# Mutating a minibinder against D-ribose pyranase

The starting design was an 80-residue helical minibinder against D-ribose pyranase from Shewanella halifaxensis.

Target sequence: MNKHALLNADMNYLVATLGHTDEVAICDAGLPIPAAVQRIDLALTHGVPSFIATVKIWLASSQIEGVVLAQEFADVSPECHQALLVEIEAEQLATGRTFSIEYVSHEAFKQRTHNSRAVIRTGECTPYANVIFKTGVVF

Starting binder: SEARRFTRLTQDTLKKMRELAQKYRARLSRDNWVESAQRLVAIAQKADAEGKSLDAIQDLLEVEFKAFVRRVEEERARAQ

Structure prediction before any mutation:
Amino acid sequence: MNKHALLNADMNYLVATLGHTDEVAICDAGLPIPAAVQRIDLALTHGVPSFIATVKIWLASSQIEGVVLAQEFADVSPECHQALLVEIEAEQLATGRTFSIEYVSHEAFKQRTHNSRAVIRTGECTPYANVIFKTGVVF
Amino acid sequence: SEARRFTRLTQDTLKKMRELAQKYRARLSRDNWVESAQRLVAIAQKADAEGKSLDAIQDLLEVEFKAFVRRVEEERARAQ
């Protein structure tokens, strides 16, 4: 049994193979995922797994340096957006790092996912509950 | 918009909470910080849902932030 909280085999492989500045998206159940980008589909049913639960595991398993969000996420789904910010702030505190946080239009967000190493699909049904994490280094 | 100003108000307060804990090298666990941050966000969301003004929400957040400052200072003193 893996000693770390992340058990998903595809996500563990992804974490182990990420390079500096590689981007990984975690998305709601409805986000269009580009055909050429690896789809890691975790969705079981509505709300399972949740967006925040998936983000927490990702932050515990990987070093980030930046975050990209759609402005529509903050505007339309402020409760979920604020829950995400709490997790990002907690990670900055725990690591002593400051992450960049960039807001773009949802259309620009979708365009940016074409450059992602993978898109991790959750069961989240909250509108615009999507994030792109830019990979940092531990050294 | 009012929604964006509300969001920015809460974002700025969360940032102040993180910076304070970092400044004091507080021995606040990740879970304790998250609990404090979640309480602050819930207060803001409830006040917004009740129709309170942004000025009133800012005042409520300042009260909660001051309570957080006291908790950080108490934790720092206990660690000495």
């Amino acid at each position: 049994m893996n000693k770390h909280a992340l058990l998903n085999a595809d996500m563990n492989y992804l974490v182990a193979t990420l390079g500096h500045t590689d981007e990984v998206a975690i998305c709601d159940a409805g986000l269009p995922i580009p055909a050429a980008v690896q789809r890691i589909d975790l969705a079981l049913t509505h709300g399972v797994p949740s967006f925040i639960a998936t983000v927490k595991i990702w932050l515990a398993s990987s070093q980030i340096e930046g975050v990209v969000l759609a402005q529509e996420f903050a505007d339309v789904s402020p409760e979920c957006h604020q829950a995400l910010l709490v997790e990002i702030e907690a990670e900055q505190l725990a690591t002593g790092r400051t992450f960049s946080i960039e807001y773009v239009s949802h259309e620009a967000f979708k365009q940016r996912t074409h450059n992602s190493r993978a898109v991790i699909r959750t069961g989240e049904c909250t509108p615009y509950a999507n994030v792109i994490f830019k990979t940092g280094v531990v050294f | 918009s009012e929604a964006r100003r509300f969001t920015r108000l809460t974002q700025d307060t969360l940032k102040k909470m993180r910076e304070l804990a970092q400044k004091y090298r507080a021995r606040l666990s990740r879970d304790n910080w998250v609990e404090s941050a979640q309480r602050l966000v819930a207060i803001a969301q409830k006040a917004d849902a009740e129709g309170k003004s942004l000025d009133a929400i800012q005042d409520l957040l300042e009260v909660e932030f001051k309570a957080f400052v006291r908790r950080v200072e108490e934790e720092r003193a206990r660690a000495q």

The binder's first two helices lay against a mostly helical target surface. Binder L14, W33 and A37 covered a hydrophobic strip formed by target L85, V86, A90 and L93. Around it, binder R4 formed a salt bridge with target D75, binder R18 with target E89, and binder R30 with target E87 and E91.

All structures and outcomes here were computed, not measured. Each candidate added binder mutations to the incumbent, the best design so far.

## 1. Position 18

R to P at position 18 was predicted to be a neutral change. The arginine's salt bridge to target E89 and its contacts with target Q92 and L93 disappeared, and proline generally strains a helix. However, the binder shifted and its T7 hydrogen-bonded to target Y103, which may have compensated. The starting design stayed.

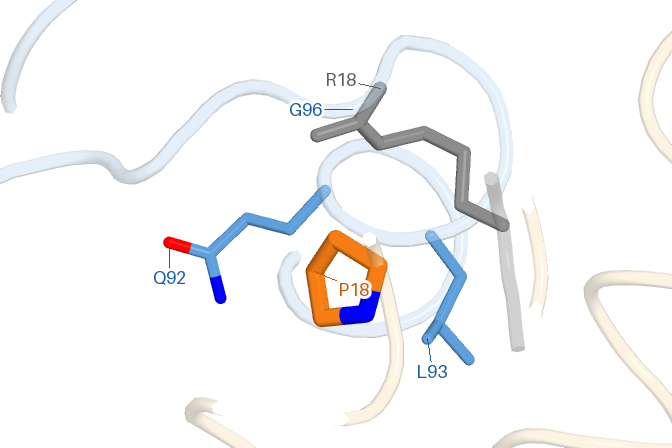
R to P at position 18 near target Q92 and L93, with the old binder overlaid on the new pose (old side chain gray, new orange, target blue). Here and below, any dashes link polar atoms that lie close in one sampled model; the description keeps to bonds found in a majority of the models.

## 2. Positions 41 and 45

V to L at position 41 with Q to H at position 45 was unfavorable for predicted binding. Both positions kept their partners, target Q82 and E79, so local contacts did not explain the decline. Farther off, binder R4 left target Q71 and binder R18 left target L93. Neither mutation was kept.

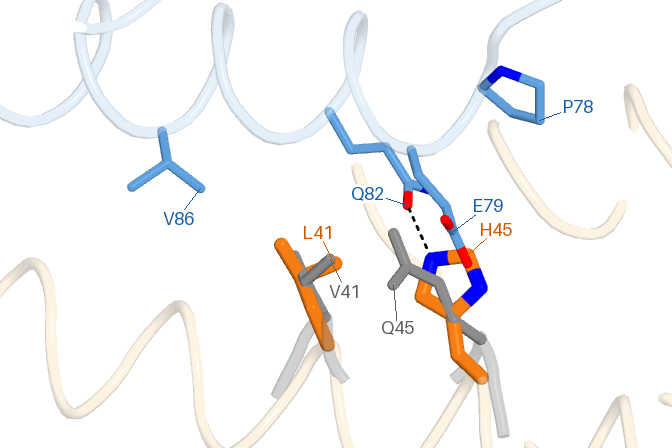
V to L at position 41 and Q to H at position 45, beside target E79 and Q82.

## 3. Position 15

With K to Q at position 15, modelled binding strength seemed level with the incumbent's. Lysine had only grazed target E89 and glutamine found no lasting partner, suggesting a peripheral position. The incumbent stayed.

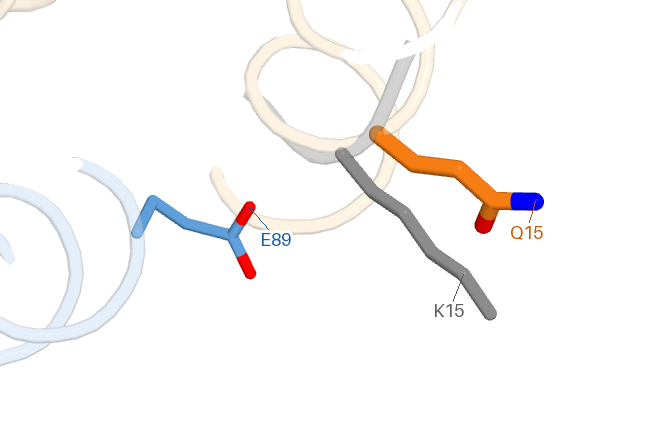
K to Q at position 15, near target E89.

## 4. Positions 14, 18 and 45

L to E at position 14, R to F at position 18 and Q to S at position 45 sharply decreased predicted affinity. No reliable placement emerged. A carboxylate facing hydrophobic target L85 and V86 could have been costly, as could losing the bridge to target E89, but the effects were inseparable. All were discarded.

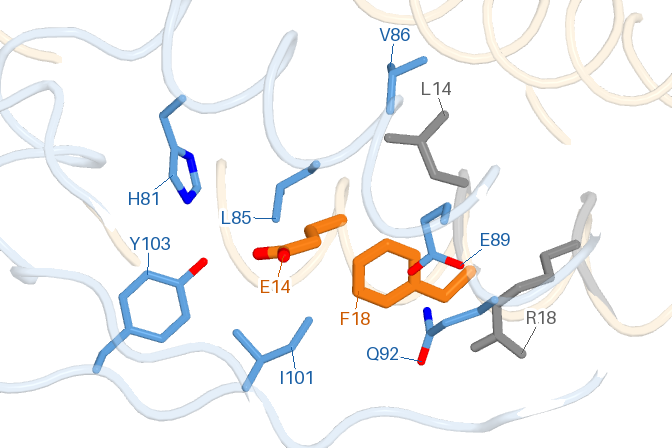
L to E at position 14 and R to F at position 18, overlaid on the earlier pose near target L85, V86 and E89.

## 5. Positions 8 and 14

Against the incumbent, R to E at position 8 with L to Y at position 14 ranked higher for predicted binding. Position 8 had no lasting contact either way, while Y14 rested against target E89 instead of L85 and V86.

The binder shifted, losing its R4 bridge to target D75. In exchange, binder M17 reached target L93 and binder R25 hydrogen-bonded to that residue's backbone. The new seating may explain the gain, though neither mutation was tested alone. This became the incumbent.

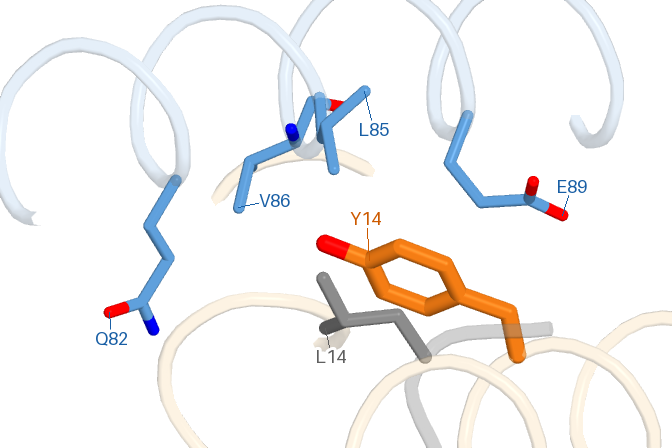
L to Y at position 14, beside target L85, V86 and E89.

## 6. Positions 11 and 14

Q to W at position 11 with Y to R at position 14 was a large predicted setback. The pose moved, putting W11 against target T98 and R14 against target Q92 rather than E89. Binder R18 lost its salt bridge and R25 its backbone hydrogen bond, which the new contacts apparently did not repay. Both mutations were dropped.

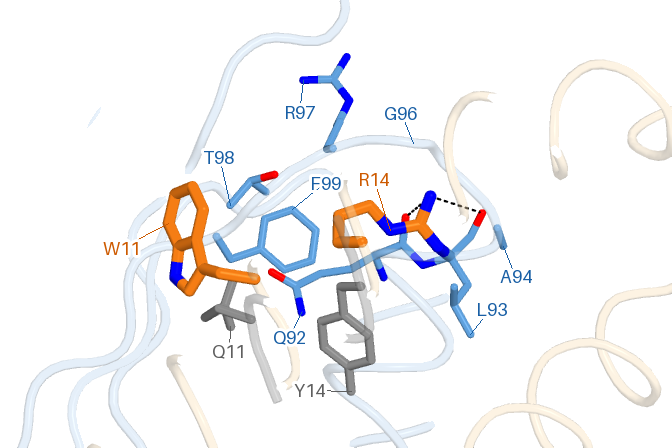
Q to W at position 11 and Y to R at position 14 near target Q92 and T98, with the old binder overlaid on the new pose.

## 7. Position 30

R to K at position 30 was computed to be strongly unfavorable. Arginine had bridged target E87 and E91 and hydrogen-bonded to the E87 backbone. Lysine, with fewer hydrogen-bond donors, kept the E91 bridge and touched target A90 but let go of E87, a plausible cost. Binder R25 also lost its backbone bond. Arginine stayed.

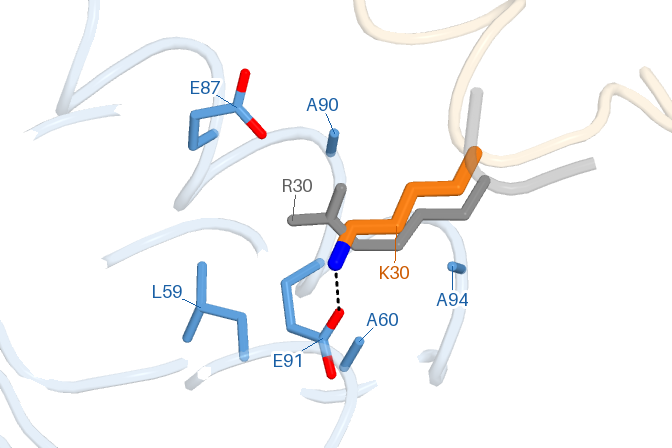
R to K at position 30, near target E87, A90 and E91.

## 8. Positions 6, 25 and 30

With F to I at position 6, R to Y at position 25 and R to E at position 30, predicted binding seemed far weaker. The binder had no dependable pose. Repulsion from target E87 and E91 was one likely cause, but the residues contacting target Q82 and the L93 backbone had changed too. Nothing carried forward.

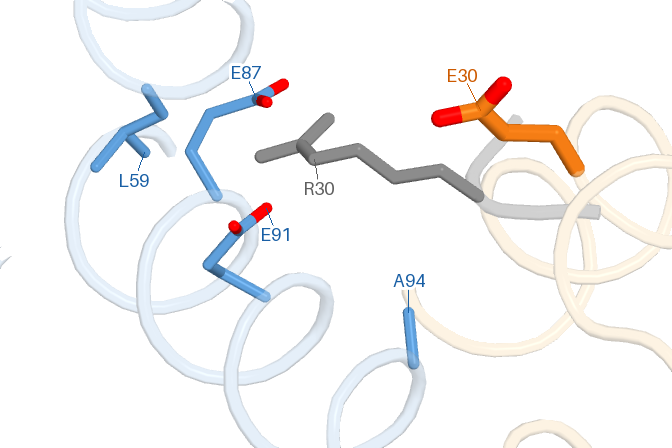
R to E at position 30, overlaid on the earlier pose near target E87 and E91.

## 9. Position 25

R to S at position 25 greatly decreased expected affinity and left the placement uncertain. From a binder loop, arginine had hydrogen-bonded to the backbone of target L93 and lain along A94, T95 and G96. Serine was probably too short to do the same, and was rejected.

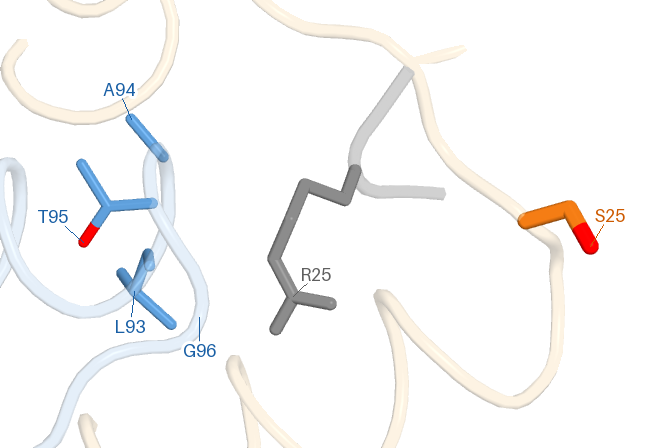
R to S at position 25, overlaid on the earlier pose near target L93 through G96.

## 10. Position 18

R to H at position 18 ranked far below the incumbent for predicted binding, without a trustworthy pose. Shorter and mostly uncharged, histidine was a poor substitute in the bridge to target E89. Since proline had been tolerated in the starting design, dependence on that bridge may have been specific to this seating. Arginine remained.

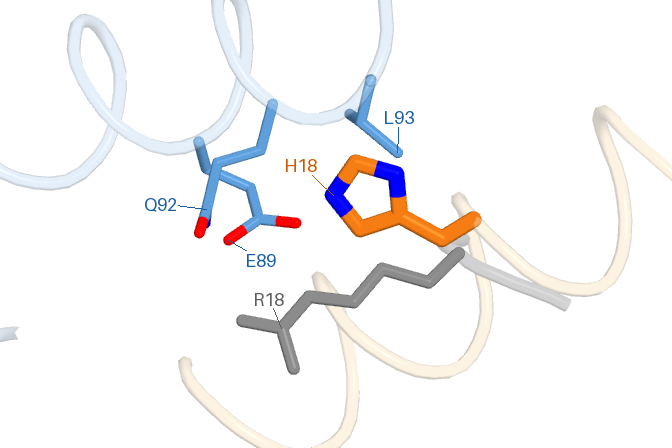
R to H at position 18, overlaid on the earlier pose near target E89 and L93.

## 11. Position 11

Q to F at position 11 was a predicted improvement. Glutamine had no lasting partner in the incumbent, whereas phenylalanine nestled against target L85, I101 and Y103, probably burying exposed hydrophobic surface. Binder T10 also gained a hydrogen bond to target Q82. This became the incumbent.

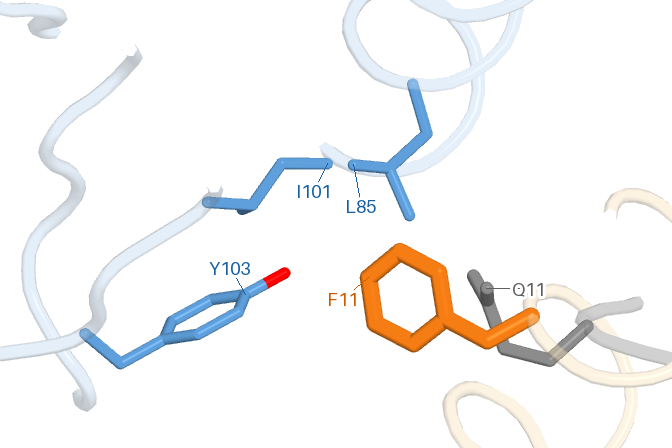
Q to F at position 11, against target L85, I101 and Y103.

## 12. Positions 30, 33 and 34

R to P at position 30, W to G at position 33 and V to A at position 34 proved highly unfavorable in the prediction, with no convincing pose. Together they removed the bridges to target E87 and E91 and much of the cover over target V86, A90 and L93. Proline and glycine may also have destabilized the helix. All were dropped.

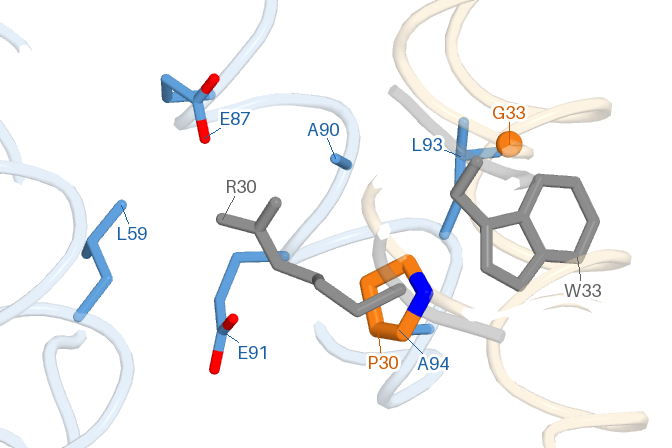
R to P at position 30 and W to G at position 33, overlaid on the earlier pose near target E87, E91 and L93.

## 13. Positions 14, 21 and 37

With Y to M at position 14, A to V at position 21 and A to R at position 37, modelled binding seemed much weaker. Placement was unreliable. Tyrosine had contacted target L85 and E89, while the alanines just brushed target L93 and V86. A bulky charge beside V86 was a possible culprit, untested alone. The incumbent held.

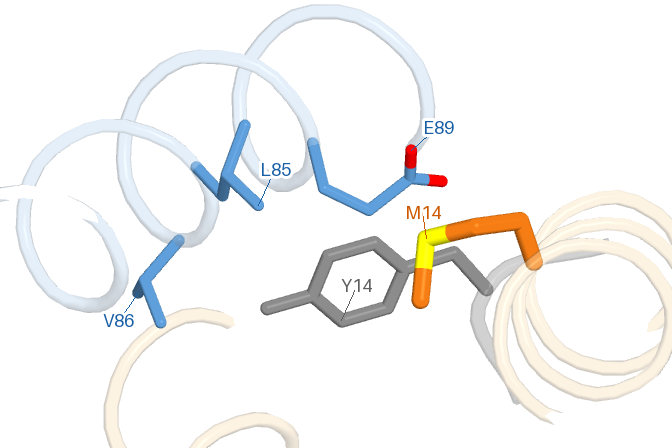
Y to M at position 14, overlaid on the earlier pose near target L85, V86 and E89.

## 14. Positions 3, 25 and 37

A to N at position 3, R to L at position 25 and A to M at position 37 steeply decreased predicted affinity. No credible pose formed. Leucine's side chain could not hydrogen-bond to the target L93 backbone, and the larger replacements for alanine might have crowded target D75 and V86. None was kept.

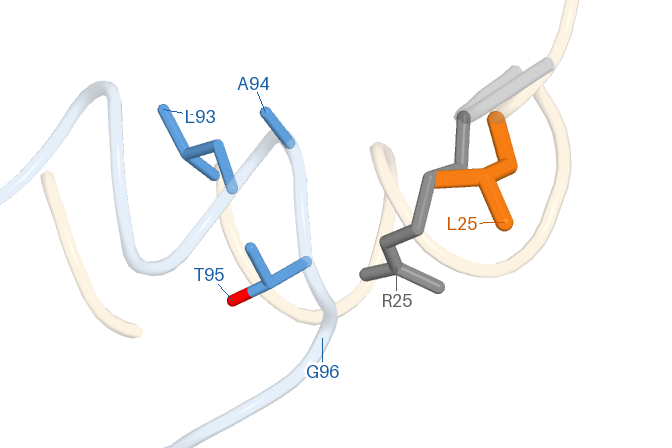
R to L at position 25, overlaid on the earlier pose near target L93 through G96.

## 15. Positions 1, 11 and 34

S to N at position 1, F to Y at position 11 and V to F at position 34 ranked far lower for computed binding. With the pose in doubt, the cause was unclear. Tyrosine added a hydroxyl where phenylalanine had met target L85, I101 and Y103, and F34 may have been too large beside target V86 and A90. The incumbent stayed.

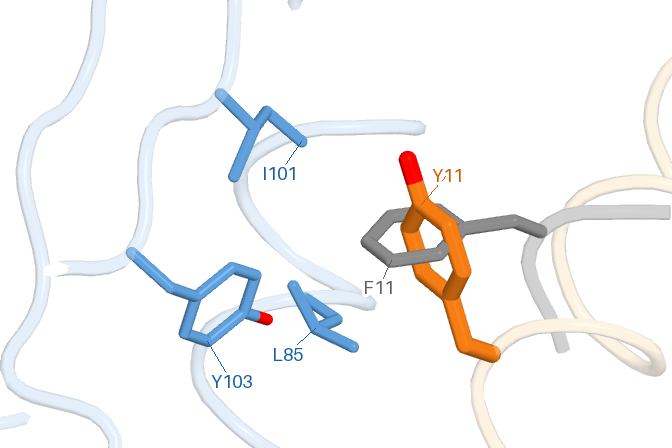
F to Y at position 11, near target L85, I101 and Y103.

## 16. Position 30

R to K at position 30, now alongside binder F11, was a major predicted setback. Lysine again bridged target E91 but not E87, while binder M17 and R25 lost their hold on target L93. Arginine was retained.

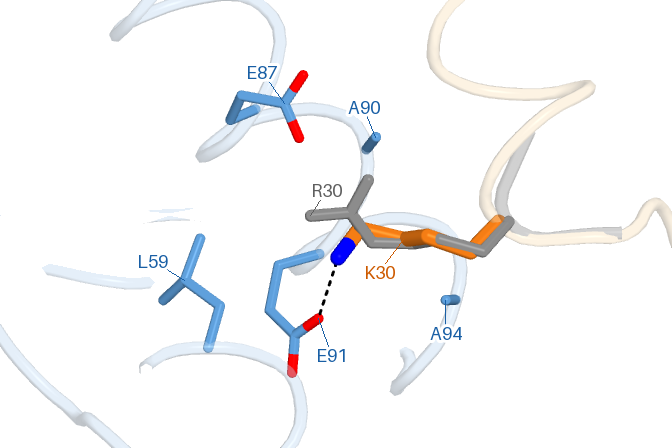
R to K at position 30, beside target E87 and E91.

## 17. Positions 14, 30 and 45

Y to L at position 14, R to K at position 30 and Q to E at position 45 were together strongly favorable for predicted binding. The restored L14 covered target L85, V86 and E89. E45 hydrogen-bonded to target Q82, where glutamine had lost contact, and binder A3 and F6 gained target P78.

This time K30 bridged both target E87 and E91, suggesting that its companions let it sit differently. The contacts of binder M17 and R25 with target L93 were again lost, evidently affordably. No single mutation could be credited, and the trio became the incumbent.

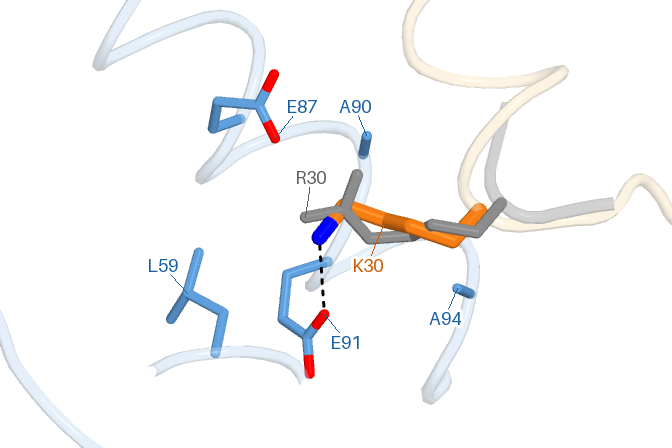
R to K at position 30, among target E87, A90, E91 and A94.

## 18. Positions 33 and 73

W to Y at position 33 with E to R at position 73 left expected binding far weaker. Position 73 had no lasting target contact either way. The smaller ring kept target A90 and L93 but traded A94 for E89, and binder A3 and F6 left target P78. A poorer fit at position 33 was plausible, though the charge reversal could also have mattered. Both were rejected.

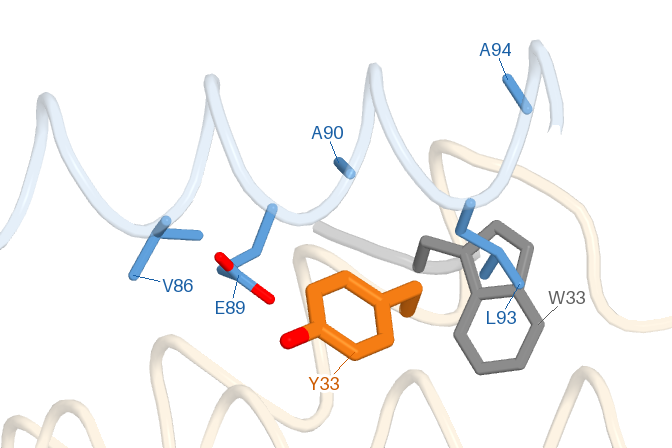
W to Y at position 33, near target E89, A90, L93 and A94.

## What the predictions favored

Candidate 17 was the best overall, with a confidently modelled interface and far stronger predicted binding than the start. It carried R to E at position 8, Q to F at position 11, R to K at position 30 and Q to E at position 45.

Final binder: SEARRFTELTFDTLKKMRELAQKYRARLSKDNWVESAQRLVAIAEKADAEGKSLDAIQDLLEVEFKAFVRRVEEERARAQ

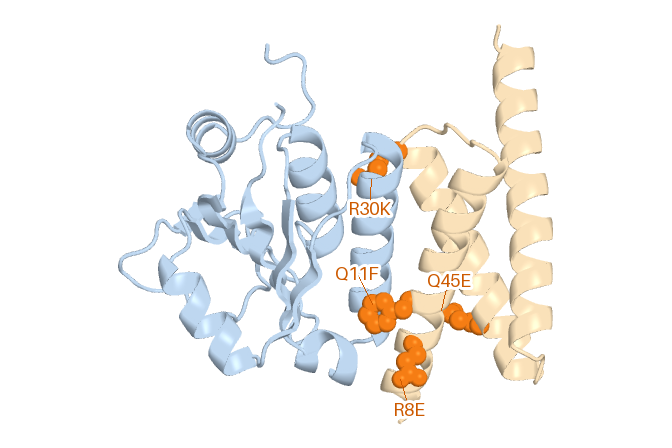
The final complex, target pale blue and binder pale orange, with side chains that differ from the start as orange spheres.

The predictions favored a hydrophobic center: binder F11 on target L85 and Y103, binder L14 on target L85 and V86, and binder W33 on target A90, L93 and A94. Compact binder V34 and A37 sat alongside, and binder A3 and F6 covered target P78.

At the edges, they favored positive side chains at binder position 18 for target E89, and at position 30 for both target E87 and E91. Binder T10 and E45 supplied hydrogen bonds to target Q82.

They disfavored replacing binder R25 while it held the target backbone, and lysine at position 30 without its companion mutations. Charge at position 14, acid at 30, smaller residues at 33 and bulk at 34 or 37 also looked worth avoiding, although each was tested only in combination.